# Tuning a helical minibinder against a GFA family protein

A tryptophan, the bulkiest of the amino acids, sits in a loop of our target, a GFA family protein from Paracoccaceae. The site around it combines hydrophobic loop residues with charged side chains on helices, and our 69-residue minibinder meets it with two helices.

Target: MAPRAQVSGHCLCGAVRFTAAVRTRETHCCHCEMCRRWTGSALLAVSIAPDDIVFDGAETIRTYASSDWAERAWCDRCGSTLYYRLSVDGFGPRTYEMSLGLFDDPGAFPMAKEIFIDRKPTAYAFAGDHRRLTEAEHLAARGLA

Starting binder: GELQKKEARLNVLILIYRYYARKYERIKKRKGKSEDDKKEMKYLANMMRLKIKTIIRTIMQMIEIILSN

All structures and effects here come from prediction rather than measurement, and real binding may differ. Each step makes one mutation in the binder and compares the result with the incumbent, the best design so far.

## Step 1: L15V

Problem: If the binder carries L15V in helix 1, does it bind more strongly?

Solution: No, binding is predicted to weaken. Leu15 rests against target Asp68, whereas the valine variant cannot be placed reliably on the target, so its contacts are unknown. Valine is shorter and less comfortable in a helix, and either could matter. Leucine stays.

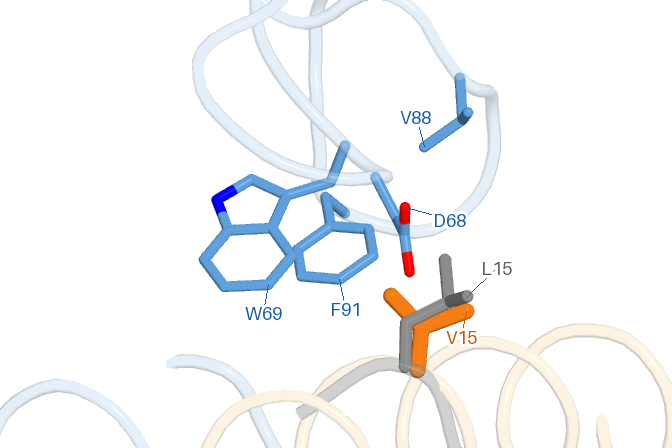
L15V near target Asp68, Trp69, Val88 and Phe91, with the old side chain gray, the new one orange and target residues blue. In every panel, a dashed line is a polar contact in that particular model; the discussion ignores those that don't recur across predictions.

## Step 2: Q4E

Problem: Would the Q4E variant bind more weakly than the incumbent, or more strongly?

Solution: Probably neither; the predictions are roughly equal. Near the start of helix 1, neither glutamine nor glutamate keeps hold of the target, so the added charge has no evident partner. Binder Arg9 gains a hydrogen bond to the backbone of target Arg142, without apparent benefit. The incumbent stands.

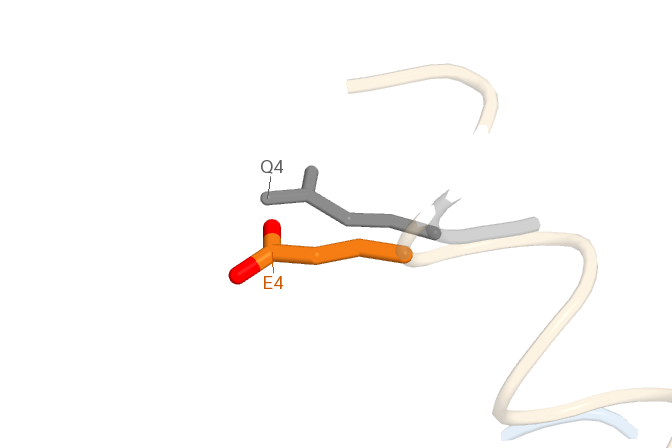
Q4E, with no target residue close enough to draw.

## Step 3: L50V

Problem: Does L50V, in helix 2, weaken the interaction?

Solution: No, the modelled interaction is essentially unaffected. Leucine and valine both only graze target Ala145, so trimming here seems to cost little, although binder Lys51 stops nestling against that alanine. We keep Leu50.

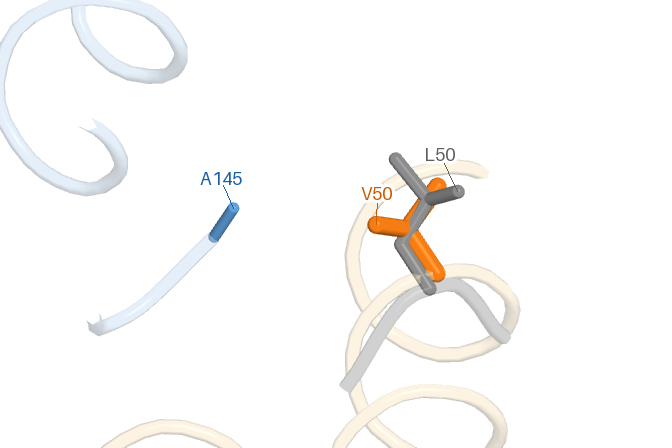
L50V beside target Ala145.

## Step 4: V12A

Problem: With V12A in helix 1, does binding get stronger?

Solution: Yes, it is predicted to get much stronger. Val12 touches target Gly90, Phe91 and Leu144. Alanine gives up Leu144 but keeps the others, and binder Leu15 now reaches Phe91. A plausible reading is that the smaller side chain lets the helix settle closer to the glycine-bearing loop; alanine also favors helices more than valine does. This becomes the incumbent.

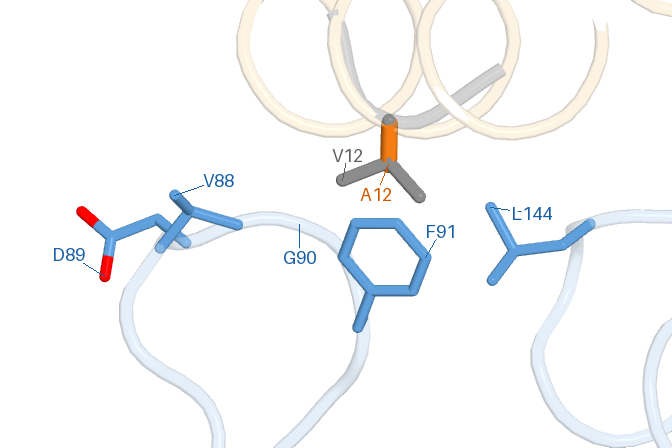
V12A among target Val88, Asp89, Gly90, Phe91 and Leu144.

## Step 5: R18Y

Problem: Would R18Y, in helix 1, leave binding weaker or stronger?

Solution: Neither, by prediction. Arg18 only brushes target Asp68, and tyrosine finds no lasting partner. Opposite charges can attract, but this glancing pair apparently contributes little. Arg18 remains.

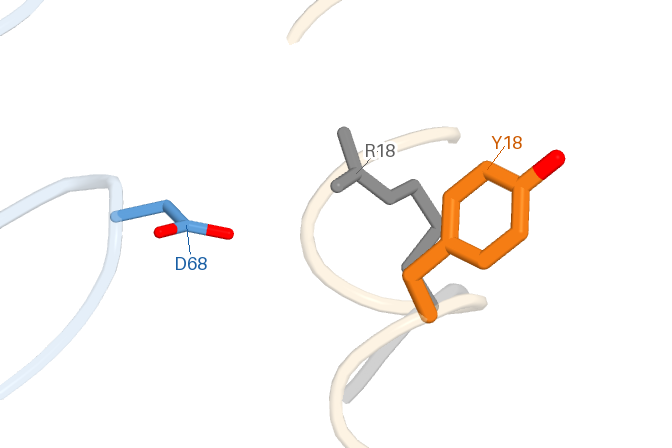
R18Y near target Asp68.

## Step 6: L15Y

Problem: Does L15Y loosen the binder's hold?

Solution: No, the computed hold barely changes. In the incumbent, Leu15 lies against target Asp68, Trp69 and Phe91. Tyrosine keeps these and adds Val88, while binder Thr54 gains a hydrogen bond to the backbone of target Ala145. Taken with valine, this suggests that the position needs enough reach, but that bulk beyond leucine adds little. Leucine is retained.

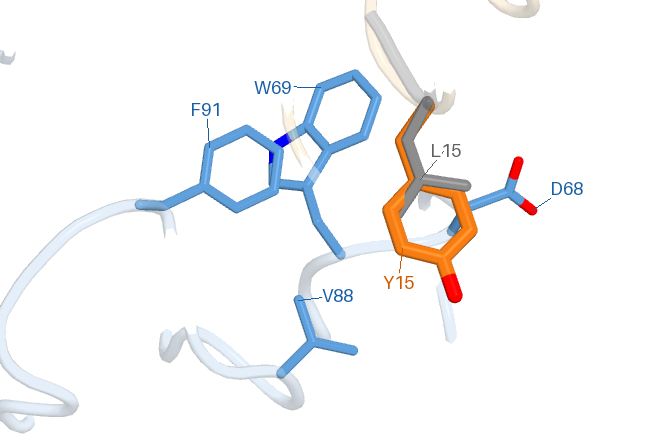
L15Y with target Asp68, Trp69, Val88 and Phe91.

## Step 7: Y19L

Problem: If helix 1 carries Y19L, does binding strengthen?

Solution: No, it is expected to weaken instead. Tyr19 lies against target Met34 and Trp69; leucine keeps only Trp69. An unfavorable approach between binder Lys23 and target Arg119, both positive, also disappears, yet the variant still loses. Perhaps a flat ring suits the tryptophan better than a branched chain does. Tyr19 stays.

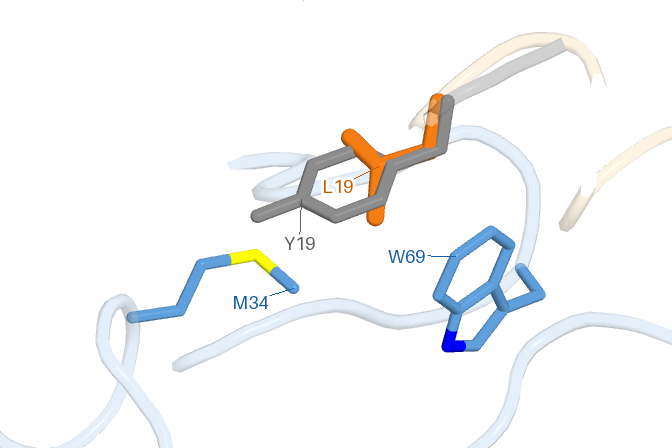
Y19L beside target Met34 and Trp69.

## Step 8: I16L

Problem: Would the I16L variant bind more weakly than the incumbent, or more strongly?

Solution: More strongly, the prediction says. From helix 1, Ile16 contacts target Phe91 and Leu144, and leucine extends that to Trp69. The two are isomers, but leucine branches farther from the backbone, which probably lets it fill this hydrophobic patch better. The new incumbent carries V12A and I16L.

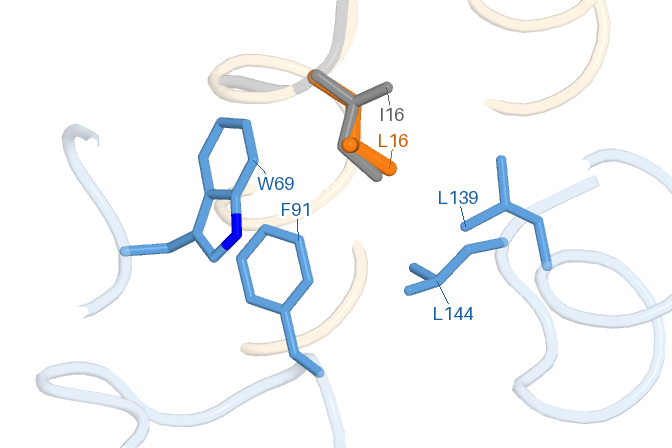
I16L among target Trp69, Phe91, Leu139 and Leu144.

## Step 9: Y19H

Problem: Does Y19H weaken the interaction?

Solution: No, it is predicted to stay much the same. Histidine keeps target Trp69 and loses Met34, just as leucine does, so losing Met34 cannot alone explain leucine's result. What histidine shares with tyrosine is an aromatic ring, the likelier requirement. The incumbent is unchanged.

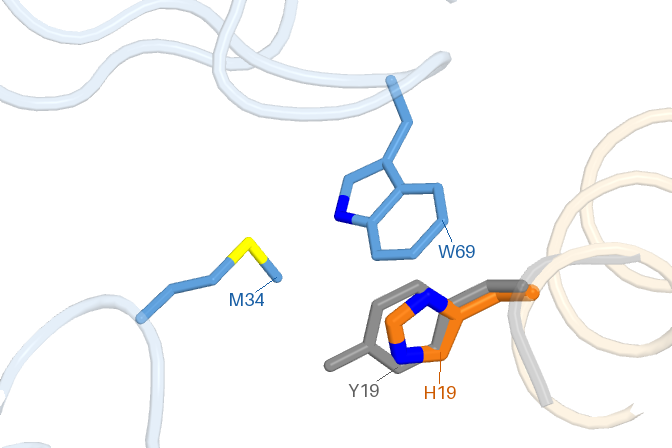
Y19H beside target Met34 and Trp69.

## Step 10: Y20I

Problem: Given Y20I in helix 1, does the binder hold on more tightly?

Solution: No, its predicted hold weakens. Tyr20 both leans on target Glu135 and hydrogen-bonds to it, while isoleucine makes no dependable contact with the target. The shorter, branched side chain probably cannot cover the surface that the ring does. We keep Tyr20.

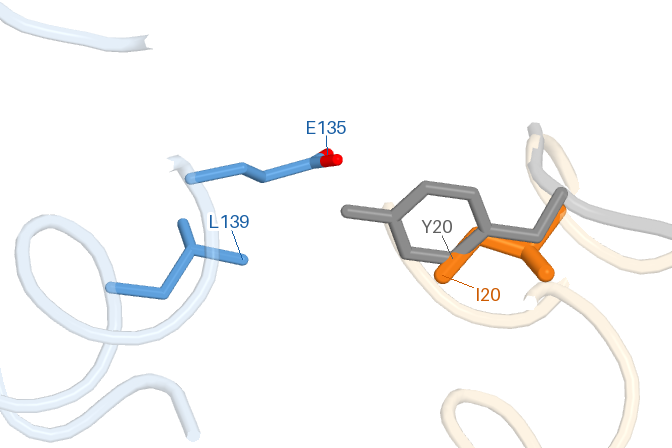
Y20I near target Glu135 and Leu139.

## Step 11: A8Q

Problem: Would A8Q, in helix 1, make binding weaker or stronger?

Solution: Probably neither; the two are modelled as about equal. Alanine and glutamine both sit against target Asp89. There seems to be room for a longer, polar side chain, but it finds no new partner. Ala8 remains.

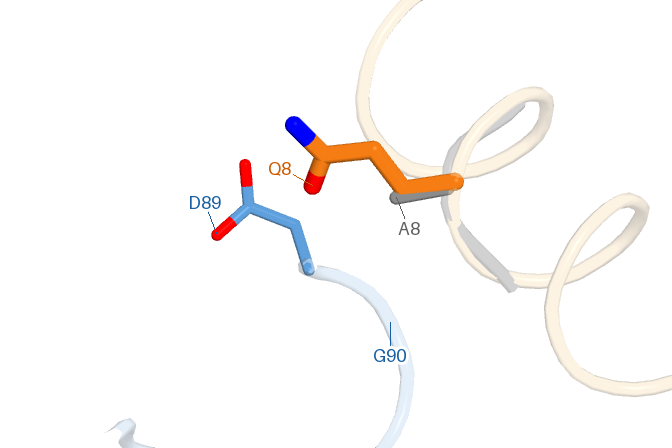
A8Q next to target Asp89 and Gly90.

## Step 12: Y19F

Problem: Does Y19F weaken the interaction?

Solution: No, the expected effect is negligible. Phenylalanine lacks tyrosine's hydroxyl but preserves the contacts with target Met34 and Trp69. Every ring tried here performs similarly, which supports the inference that the flat aromatic shape matters most. Tyr19 is retained.

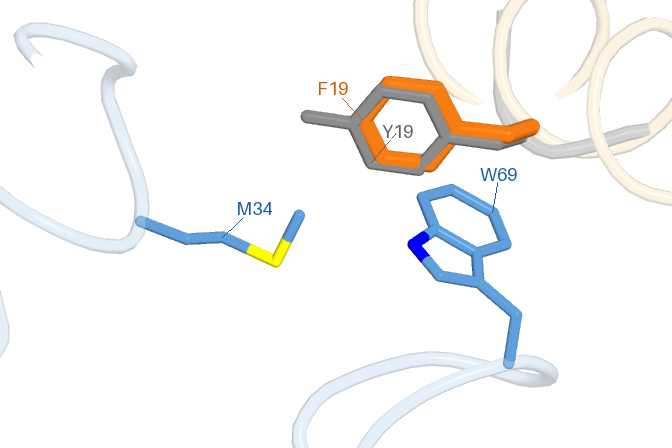
Y19F beside target Met34 and Trp69.

## Step 13: Y20F

Problem: If the binder carries Y20F, does binding get stronger?

Solution: No, predicted binding stays about the same. Phenylalanine loses the hydrogen bond to target Glu135, but still lies against it and adds Leu139. Elsewhere, binder Arg9 and Met47 lose their packing with target Gly143 and Glu135, respectively. The hydrogen bond looks dispensable as long as a ring fills the space. The incumbent stands.

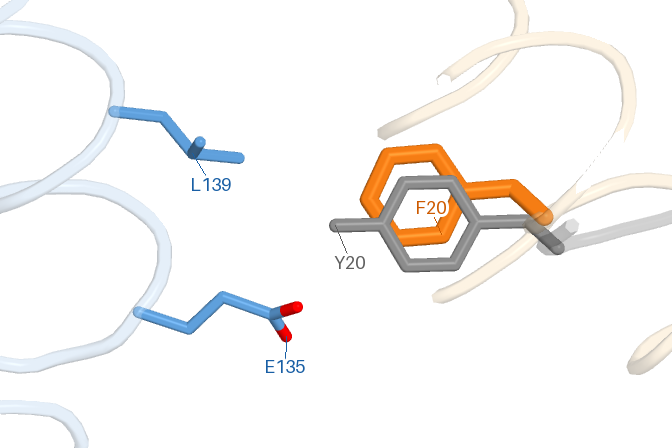
Y20F near target Glu135 and Leu139.

## Step 14: K51M

Problem: Would K51M, in helix 2, bind more weakly than the incumbent, or more strongly?

Solution: More strongly, by prediction. Lys51 hydrogen-bonds to the backbone of target Leu144 and Ala145 and rests on Ala145. Methionine only skims these and Leu139, so its own contacts do not explain the gain.

Its neighbors may: binder Tyr43 gains a hydrogen bond to target Asp118, binder Leu50 settles on target Ala145, and binder Thr54 meets target Leu144. Removing a charge beside hydrophobic residues may help helix 2 seat itself. K51M joins the incumbent.

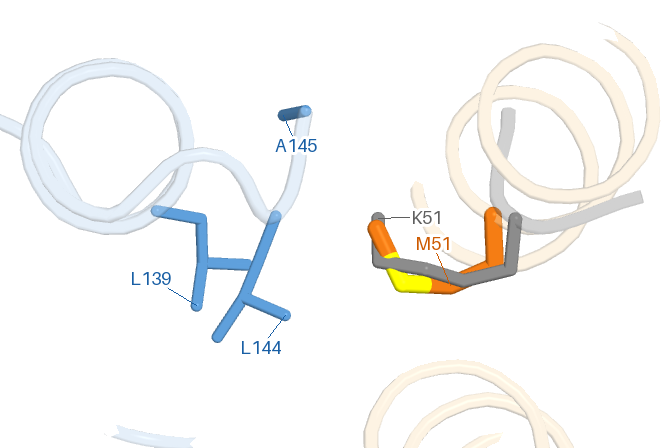
K51M near target Leu139, Leu144 and Ala145.

## Step 15: Y20Q

Problem: Does Y20Q weaken the interaction?

Solution: Yes, the predicted interaction weakens sharply. Glutamine could in principle replace tyrosine's hydrogen bond to target Glu135, yet it makes only faint contact there and with Leu139.

Helix 1 also shifts its contacts. Binder Lys23 loses its salt bridge to target Glu33, binder Leu15 trades target Phe91 for Val88, and binder Arg9 exchanges packing on target Gly143 for hydrogen bonds to the backbone of Gly90 and Arg142. As with isoleucine, the missing ring is the likely cause. Tyr20 stays.

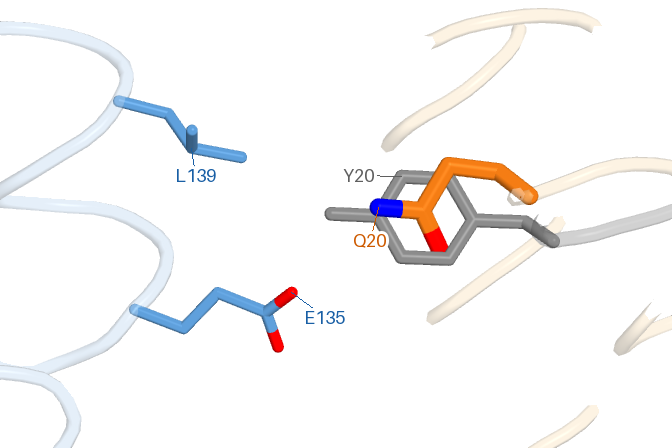
Y20Q near target Glu135 and Leu139.

## Step 16: Y43N

Problem: With Y43N in helix 2, does binding strengthen?

Solution: No, it is computed to weaken. Tyr43 hydrogen-bonds to target Asp118 and Glu135 and lies along Arg119. Asparagine only grazes Arg119 and Glu135, and is presumably too short to span this charged cluster. Binder Arg9, Leu15 and Lys23 change partners as they do with Y20Q, including the lost salt bridge. Tyr43 is kept.

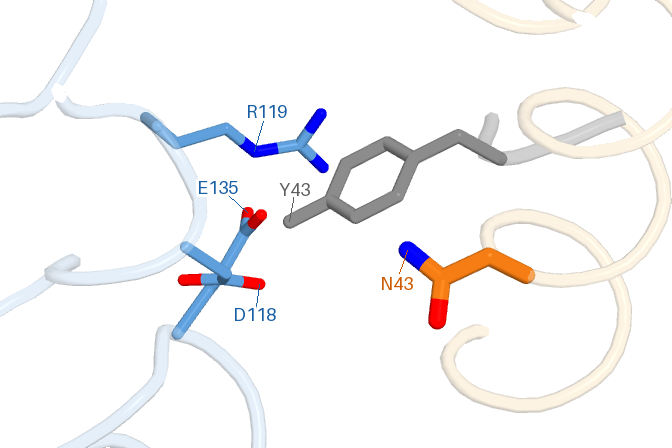
Y43N with target Asp118, Arg119 and Glu135.

## The resulting design

The best design carries V12A, I16L and K51M. It is predicted to bind far better than the starting binder, with a confidently modelled interface.

Its sequence: GELQKKEARLNALILLYRYYARKYERIKKRKGKSEDDKKEMKYLANMMRLMIKTIIRTIMQMIEIILSN

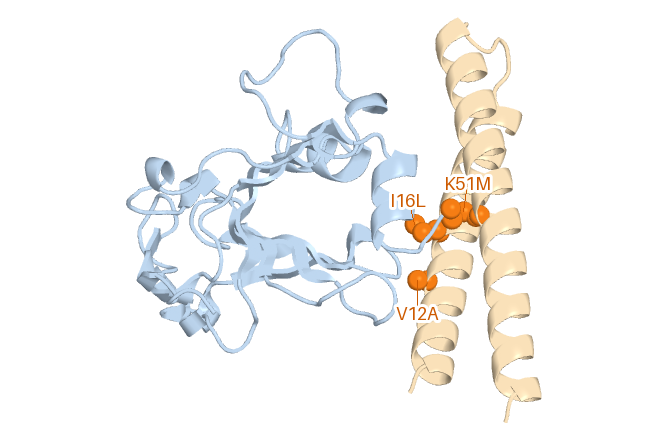
The whole final complex, with the target pale blue, the binder pale orange and the side chains that differ from the start as orange spheres.

## What this target wants

At the target's hydrophobic patch of Trp69, Phe91 and Leu144, the predictions favor a close fit from helix 1: a small alanine at binder position 12 against target Gly90 and Phe91, leucine at 16, and leucine or tyrosine at 15. The beta-branched residues seen at these positions, valine at 12 and 15 and isoleucine at 16, all fare worse.

They also favor rings at binder positions 19, 20 and 43. Tyrosine, phenylalanine or histidine serves at 19 against target Trp69, and tyrosine or phenylalanine at 20 against target Glu135. Tyrosine at 43 links target Asp118, Arg119 and Glu135. Avoid leucine at 19, isoleucine or glutamine at 20, and asparagine at 43.

Near target Leu144 and Ala145, methionine is preferred to lysine at binder position 51, while the mutations tried at 4, 8, 18 and 50 make little predicted difference. Binder Arg22, Lys23 and Glu40 form modelled salt bridges with target Asp68, Glu33 and Arg119, respectively, but no step tests them directly. Among the positions tested, the predictions favor well-fitted side chains and aromatic rings over simply adding contacts or hydrogen bonds.